Substitutions in a minibinder against a HIRAN domain-containing protein

The target is a HIRAN domain-containing protein from Mortierellaceae.

Target sequence: MKQAGPPTIPKSIKRFISIDYYDKLDAAGKEIYLKGVKDAVEKLDEMAENILVDKYTSLNLAPFAMDITFVGMQFRGRHAFRESDVVTLERDFLNEYDEYAVKVLVEKGGQKVHVAYVTKDDAKALRRYRDFEKAPLQFLKIFPQSARYRITIQ

Starting binder: MKITEFFQPEDLSLARIIAEEYDDKAYAFIVVVLIDPKTGEFKESELDAIEAKSLEKVKENIDKIKEIVKSPEDLEENKEEIEKEIEELLKK

The two are predicted to dock like this:
């Protein structure tokens, strides 16, 4: 029987594991434990966000729109945004540098590709709206190293 | 400003403290999980959002909060007492 080597501990979760316990597991057990830690960290983020939203009702607001800027395409394949793109936003809960980070995904060939981030200031403004990931996005303009969209939030 | 803190209250437990300002108030959110290493499944528990005097007050008391939060079972059994104890720390 061919034995696989031990799994590599992802840097993003290394600080959340019990090293003494992990070292005692065989390779299969290590894979199961690492997945459990990754899932638990994601769940902790989800739980904290849901509590915040539930506690604070609302910006009981009429629908409104704000303009947001996408950046960082030069580091992720230099995607050139077009009006025909199918764009979605996704919170990046595990971002080591920015807890508010929002990924910009574009549908390519039936798959969502991470091509940009929302700017830090715009992402911070969006964090208080639970459903911004479902909100319609309207292409406005492209610049050499950024793109501008309008998001409409109910 | 946002505070985010992860810690391990006990072996195989993970907990998170998040604090944010909203409408000129600060709130802390505390959640904990216990992981079954054989299956990768986990149990979870959470406290209701706890009002704080400021984010600085939350930062000052993070170590004390870490001493209070232990496990999902402890949180479920003692939720109101734990919430009150933490609220008293954060409003001093």
């Amino acid at each position: 029987m061919k034995q696989a080597g031990p799994p590599t501990i992802p840097k993003s979760i290394k600080r959340f594991i019990s090293i003494d316990y992990y070292d005692k597991l065989d390779a299969a057990g290590k894979e199961i434990y690492l997945k459990g830690v990754k899932d638990a960290v994601e769940k902790l983020d989800e739980m904290a966000e849901n509590i915040l939203v539930d506690k604070y009702t609302s910006l009981n607001l009429a629908p409104f729109a704000m303009d947001i800027t996408f950046v960082g395409m030069q580091f992720r394949g230099r995607h050139a945004f077009r009006e025909s793109d199918v764009v979605t936003l996704e919170r990046d809960f595990l971002n080591e540098y920015d807890e508010y980070a929002v990924k910009v995904l574009v549908e390519k060939g039936g798959q969502k590709v991470h091509v940009a981030y929302v700017t830090k200031d715009d992402a911070k403004a969006l964090r208080r709206y639970r459903d911004f990931e479902k909100a319609p996005l309207q292409f406005l303009k492209i610049f050499p190293q950024s793109a501008r969209y309008r998001i409409t939030i109910q | 400003m946002k505070i985010t803190e992860f810690f391990q209250p006990e072996d195989l437990s993970l907990a998170r403290i998040i604090a944010e300002e909203y409408d000129d108030k600060a709130y802390a959110f505390i959640v904990v999980v216990l992981i079954d290493p054989k299956t990768g499944e986990f149990k979870e528990s959470e406290l209701d959002a706890i009002e704080a005097k400021s984010l600085e007050k939350v930062k000052e008391n993070i170590d004390k909060i870490k001493e209070i939060v232990k496990s999902p079972e402890d949180l479920e059994e003692n939720k109101e007492e734990i919430e009150k104890e933490i609220e008293e720390l954060l409003k001093k």

Nothing here is measured: every structure and every effect on binding is a computed prediction.

Is predicted binding lower or higher after T4->Y/F42->L, two strand substitutions in a starting binder with no reliable placement on the target? Neither; it is essentially the same. The variant has no dependable pose either, and the starting design remains the running best.

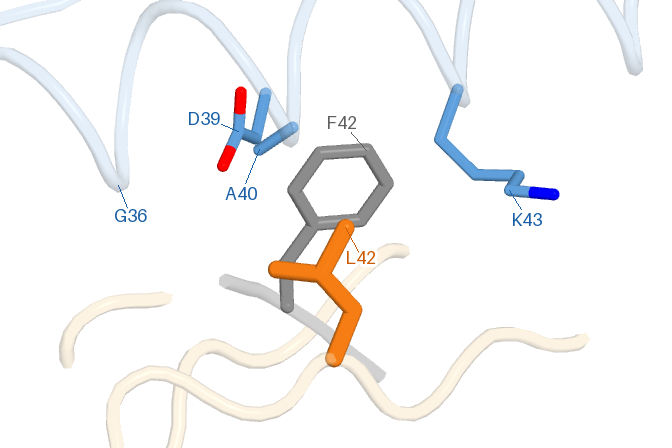
Binder F42->L with target G36, D39, A40 and K43, showing the old side chain in gray, the new in orange and target residues in blue. These views use one predicted model apiece and draw its polar contacts as dashes; the text goes by what most predictions agree on, which may be fewer bonds.

Does predicted binding rise after F6->M/D11->N/Y27->H, which changes two strand aromatics and a loop acid, none with a known contact? No, it stays flat. The binder's placement is still uncertain, and the substitutions are dropped.

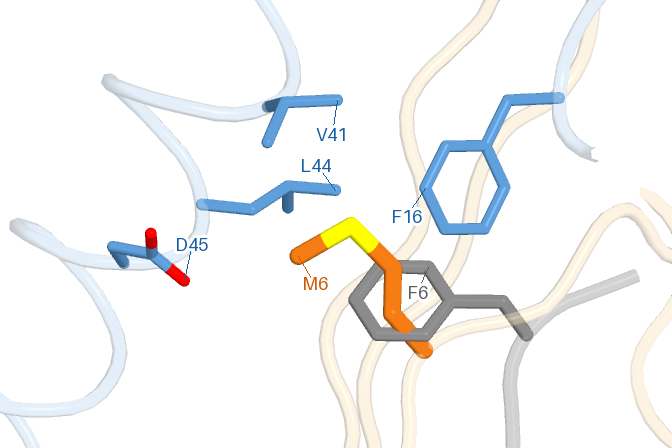
Binder F6->M with target F16, V41, L44 and D45.

Which is predicted to bind more tightly, the running best or Y22->I/I30->V, altering strands 2 and 3 of the still unplaced binder? The variant, by far, and it becomes the running best. A defined pose emerges, with binder I22 against target K55, Y56 and L59, while V30 makes no lasting contact. A compact hydrophobic side chain may suit that helical patch better than tyrosine, though the trial cannot separate the two substitutions.

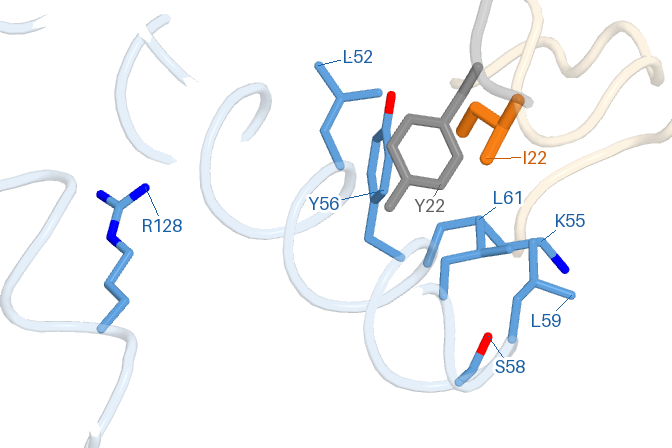
Binder Y22->I with target L52, K55, Y56, L59 and L61.

Would Q8->L be expected to raise or lower binding, given that binder Q8, in strand 1, hydrogen-bonds to the target's F16 backbone and rests on its S18? Lower it, most likely, so Q8 stays. Leucine meets target F16 and I17, but its side chain cannot hydrogen-bond, which probably costs more than the packing returns. Binder D11 also loses target S18 and Y21, although L14 gains target L44 and P37 gains target Y21.

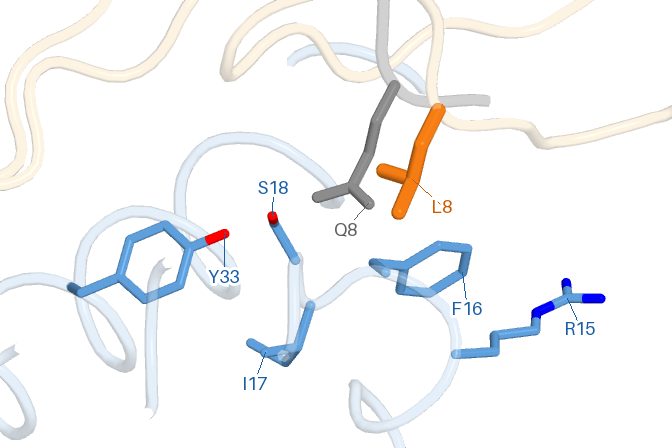
Binder Q8->L with target R15, F16, I17 and S18.

Does L14->V/D23->F/V32->Y make a stronger predicted binder, a weaker one, or no change? Binder L14 lies against target F16 and V37, loop residue D23 has no persistent partner, and V32 grazes target L44 and M47. The result is a much weaker predicted binder, with no reliable pose, and it is discarded. Valine may be too short at 14, or either new ring may crowd its surroundings.

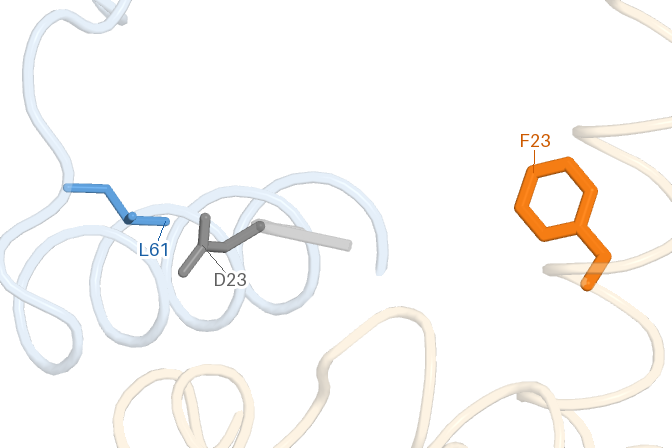
Binder D23->F with target L61, the variant laid onto the earlier design's pose.

Is predicted binding lower or higher after L12->F/L14->I/R16->Q? Along binder strand 2, L12 touches target Y21 and Y33, L14 touches target F16 and V37, and R16 lies on target A48 and forms a salt bridge with target D45. Predicted binding is higher, and this becomes the running best. F12 keeps both tyrosines and adds target S18, I14 sits against target F16 and L44, and Q16 only brushes target L44, D45 and A48. Binder F6 gains a backbone hydrogen bond to target R15, while D11 loses its hold on target S18 and Y21. Better aromatic and hydrophobic fit plausibly outweighs the lost salt bridge, but no single substitution can be credited.

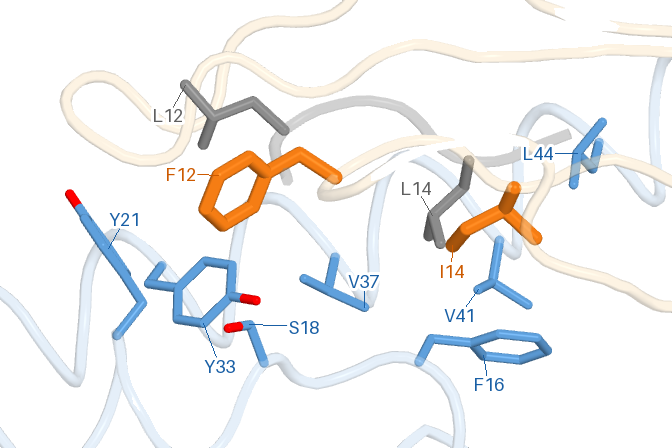
Binder L14->I and L12->F with target F16, S18, Y21, Y33, V37 and L44.

Does predicted binding rise after I14->R/A15->I/E46->K, where binder I14 contacts target F16 and L44, A15 skims target L44, and E46 leans on target I51? No, it falls sharply, the pose becomes uncertain, and none is kept. Putting arginine's charge into a hydrophobic patch is a likely cause, though the other two substitutions may contribute.

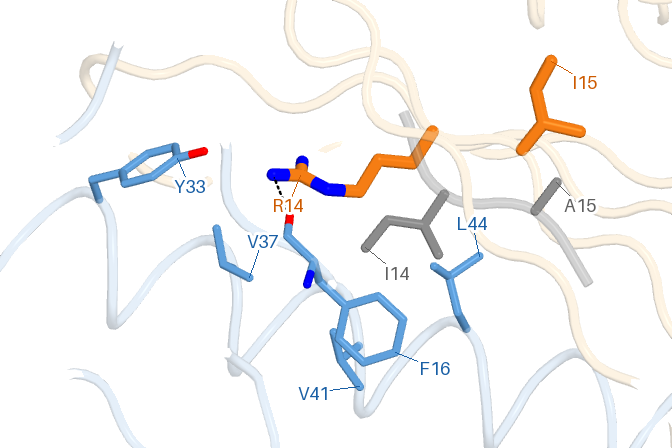
Binder I14->R and A15->I with target F16, Y33, V37, V41 and L44.

Which is predicted to bind more tightly, F29->Y or the running best, whose F29 in strand 3 spans target I51, L52 and K55? The running best does, and keeps its place. Tyrosine retains target I51 and L52 but loses K55. Binder E20 also loses a hydrogen bond to target Y56, while I22 picks up target L52. The added hydroxyl may shift the ring out of a close, largely nonpolar fit.

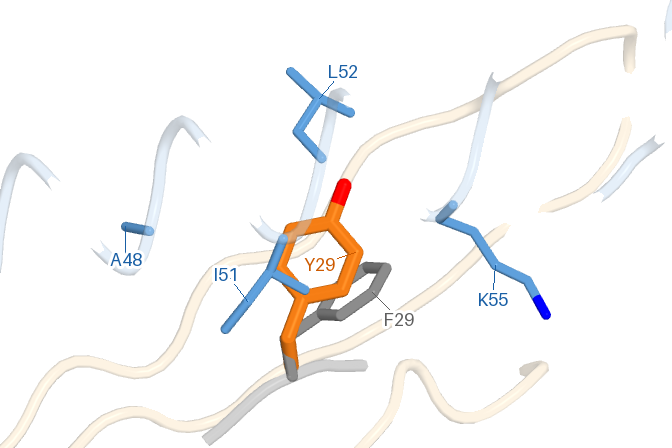
Binder F29->Y with target A48, I51, L52 and K55.

Would F29->L/K38->F be expected to raise or lower binding, with binder F29 on target I51, L52 and K55, and loop residue K38 just reaching target Y21 and I32? Lower it, most likely, so both are dropped. F38 settles against target Y21, but L29 misses target K55. The bond from binder E20 to target Y56 goes, as do the contacts of binder D23 with target L61 and A49 with target K55. The resemblance to the tyrosine variant suggests that position 29 needs phenylalanine's shape, though F38 may share the blame.

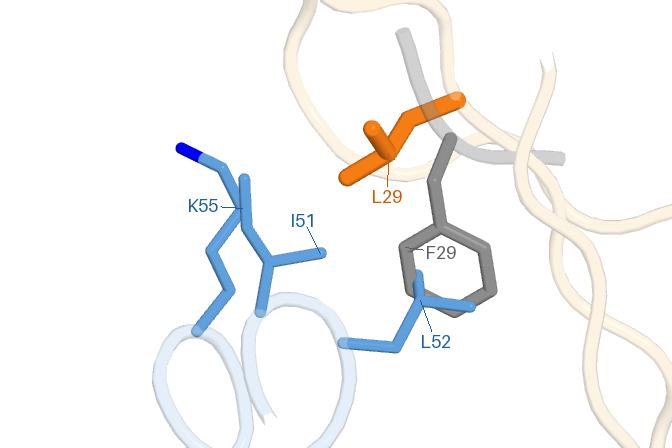
Binder F29->L with target I51, L52 and K55.

Is E44->D predicted to give a stronger binder, a weaker one, or no change, when binder E44 in strand 4 lies along target K43 and M47? No change, and E44 stays. The shorter acid keeps only target M47, and binder D23 loses target L61, so the lost contacts seem to matter little.

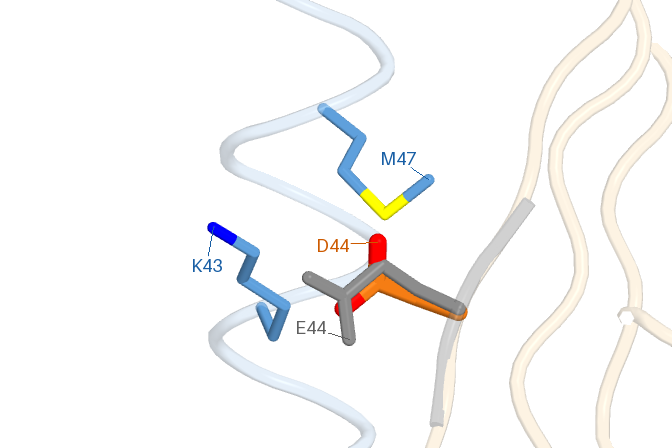
Binder E44->D with target K43 and M47.

Is predicted binding lower or higher after V31->M, at a strand 3 position facing target L44 and M47? Neither; it is about level, and valine is retained. Methionine also reaches target A48, and binder Q16 gains a hydrogen bond to the target's L44 backbone. The site apparently has room for a longer hydrophobic side chain without rewarding it.

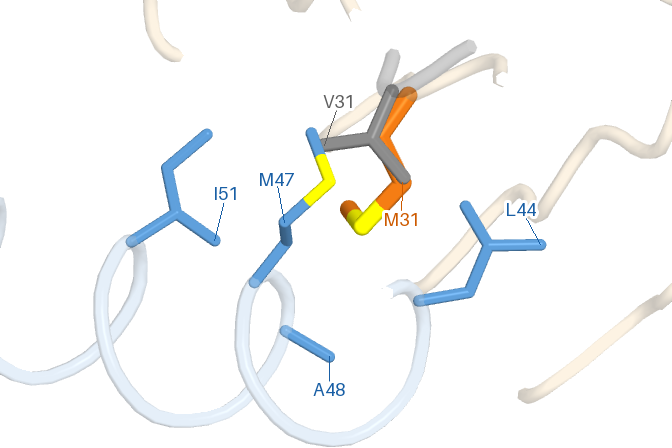
Binder V31->M with target L44, M47, A48 and I51.

Does predicted binding rise after V31->P, replacing the same valine on target L44 and M47? No, it falls, and the substitution is rejected. Proline adds contacts with target A48 and I51, and binder E20 gains a salt bridge with target R127, so the contacts do not explain the decline. Proline lacks a backbone amide hydrogen and probably disturbs the binder's strand pairing.

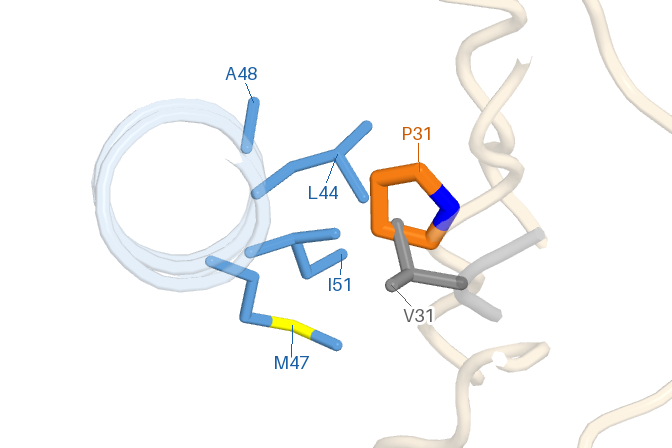
Binder V31->P with target L44, M47, A48 and I51.

Which is predicted to bind more tightly, E21->D or the running best, whose E21 in strand 2 only grazes target Y56? Neither; they look equivalent, and E21 remains. Aspartate makes the same faint contact, so the acid's length seems unimportant here.

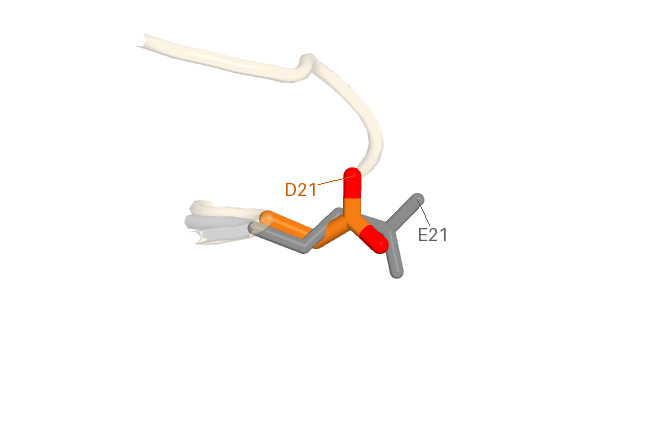
Binder E21->D, with no target residue close enough to be drawn.

Would F12->A/F29->V/V33->W be expected to raise or lower binding? Binder F12 covers target S18, Y21 and Y33, F29 covers target I51, L52 and K55, and V33 meets target A40 and L44. The set most likely lowers it greatly, and is discarded. A12 keeps only target Y21, V29 trades target K55 for A48, and W33 spreads onto target K43 and M47. Binder I14 slips from target F16 toward V37, and F6 loses its backbone bond to target R15. Removing both phenyl rings probably costs more than tryptophan supplies, though its bulk could itself be harmful.

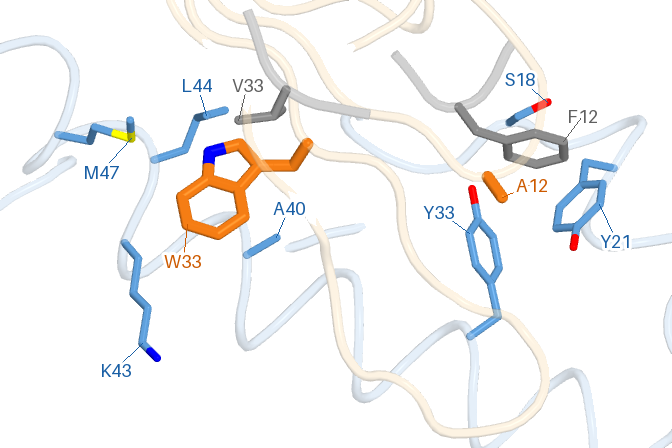
Binder V33->W and F12->A with target S18, Y21, Y33, A40, K43, L44 and M47.

Does A15->Y, at a strand 2 position that only skims target L44, make a stronger predicted binder, a weaker one, or no change? A stronger one, which becomes the running best. Tyrosine likewise only skims target L44, so its own contact does not explain the gain. Strand 1 rearranges: binder F6 loses target R15, F16 and L44, while E5 forms a salt bridge with target R15 and rests on target F16, despite nearing the like charge of target D45. The benefit may be indirect, through the binder's own packing.

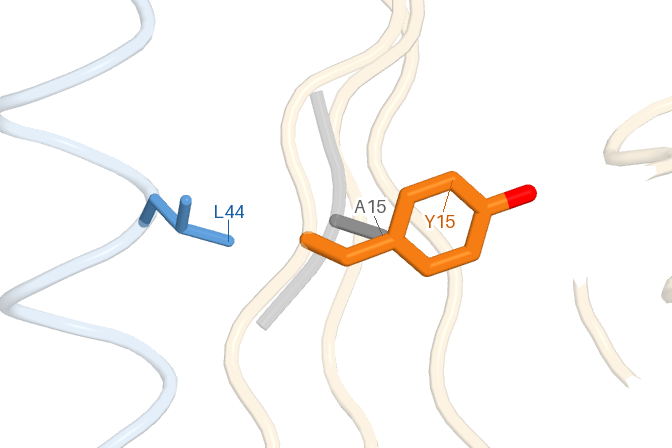
Binder A15->Y with target L44.

The best design overall carries L12->F/L14->I/A15->Y/R16->Q/Y22->I/I30->V. It has a confidently modelled interface and is predicted to bind far better than the start.

Final binder: MKITEFFQPEDFSIYQIIAEEIDDKAYAFVVVVLIDPKTGEFKESELDAIEAKSLEKVKENIDKIKEIVKSPEDLEENKEEIEKEIEELLKK

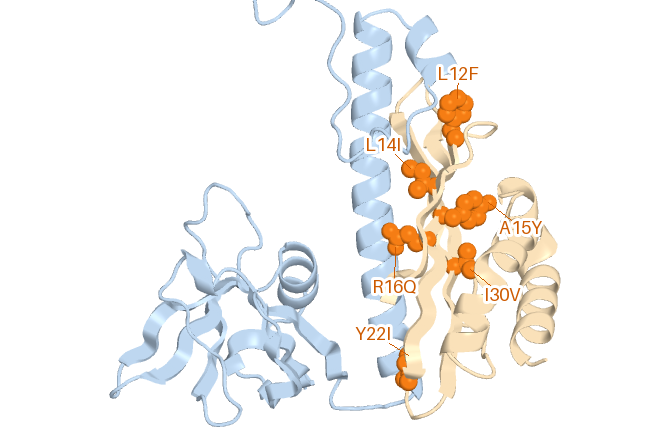
The final complex, with the target in pale blue, the binder in pale orange and side chains that differ from the start as orange spheres.

What does this target want from a binder? The predictions favor hydrophobic strands laid across its helical face. They favor phenylalanine at binder 12 for target Y21 and Y33, phenylalanine at 29 for target I51, L52 and K55, isoleucine at 14 for target F16 and L44, and isoleucine at 22 for target K55, Y56 and L59. The choices at 12, 14 and 22 rest on combined substitutions. Binder F7, I18, V31, V33 and I35 fill out the modelled nonpolar surface, with methionine also tolerated at 31.

The predictions also favor tyrosine at binder 15 and glutamine over leucine at 8. Binder E5 and Q16 supply polar partners for target R15 and D45, and acid length matters little at binder 21 and 44. The changes to avoid are proline at binder 31, tyrosine at 29 and, on less direct evidence, a charge at 14 or smaller side chains at 12, 14 and 29.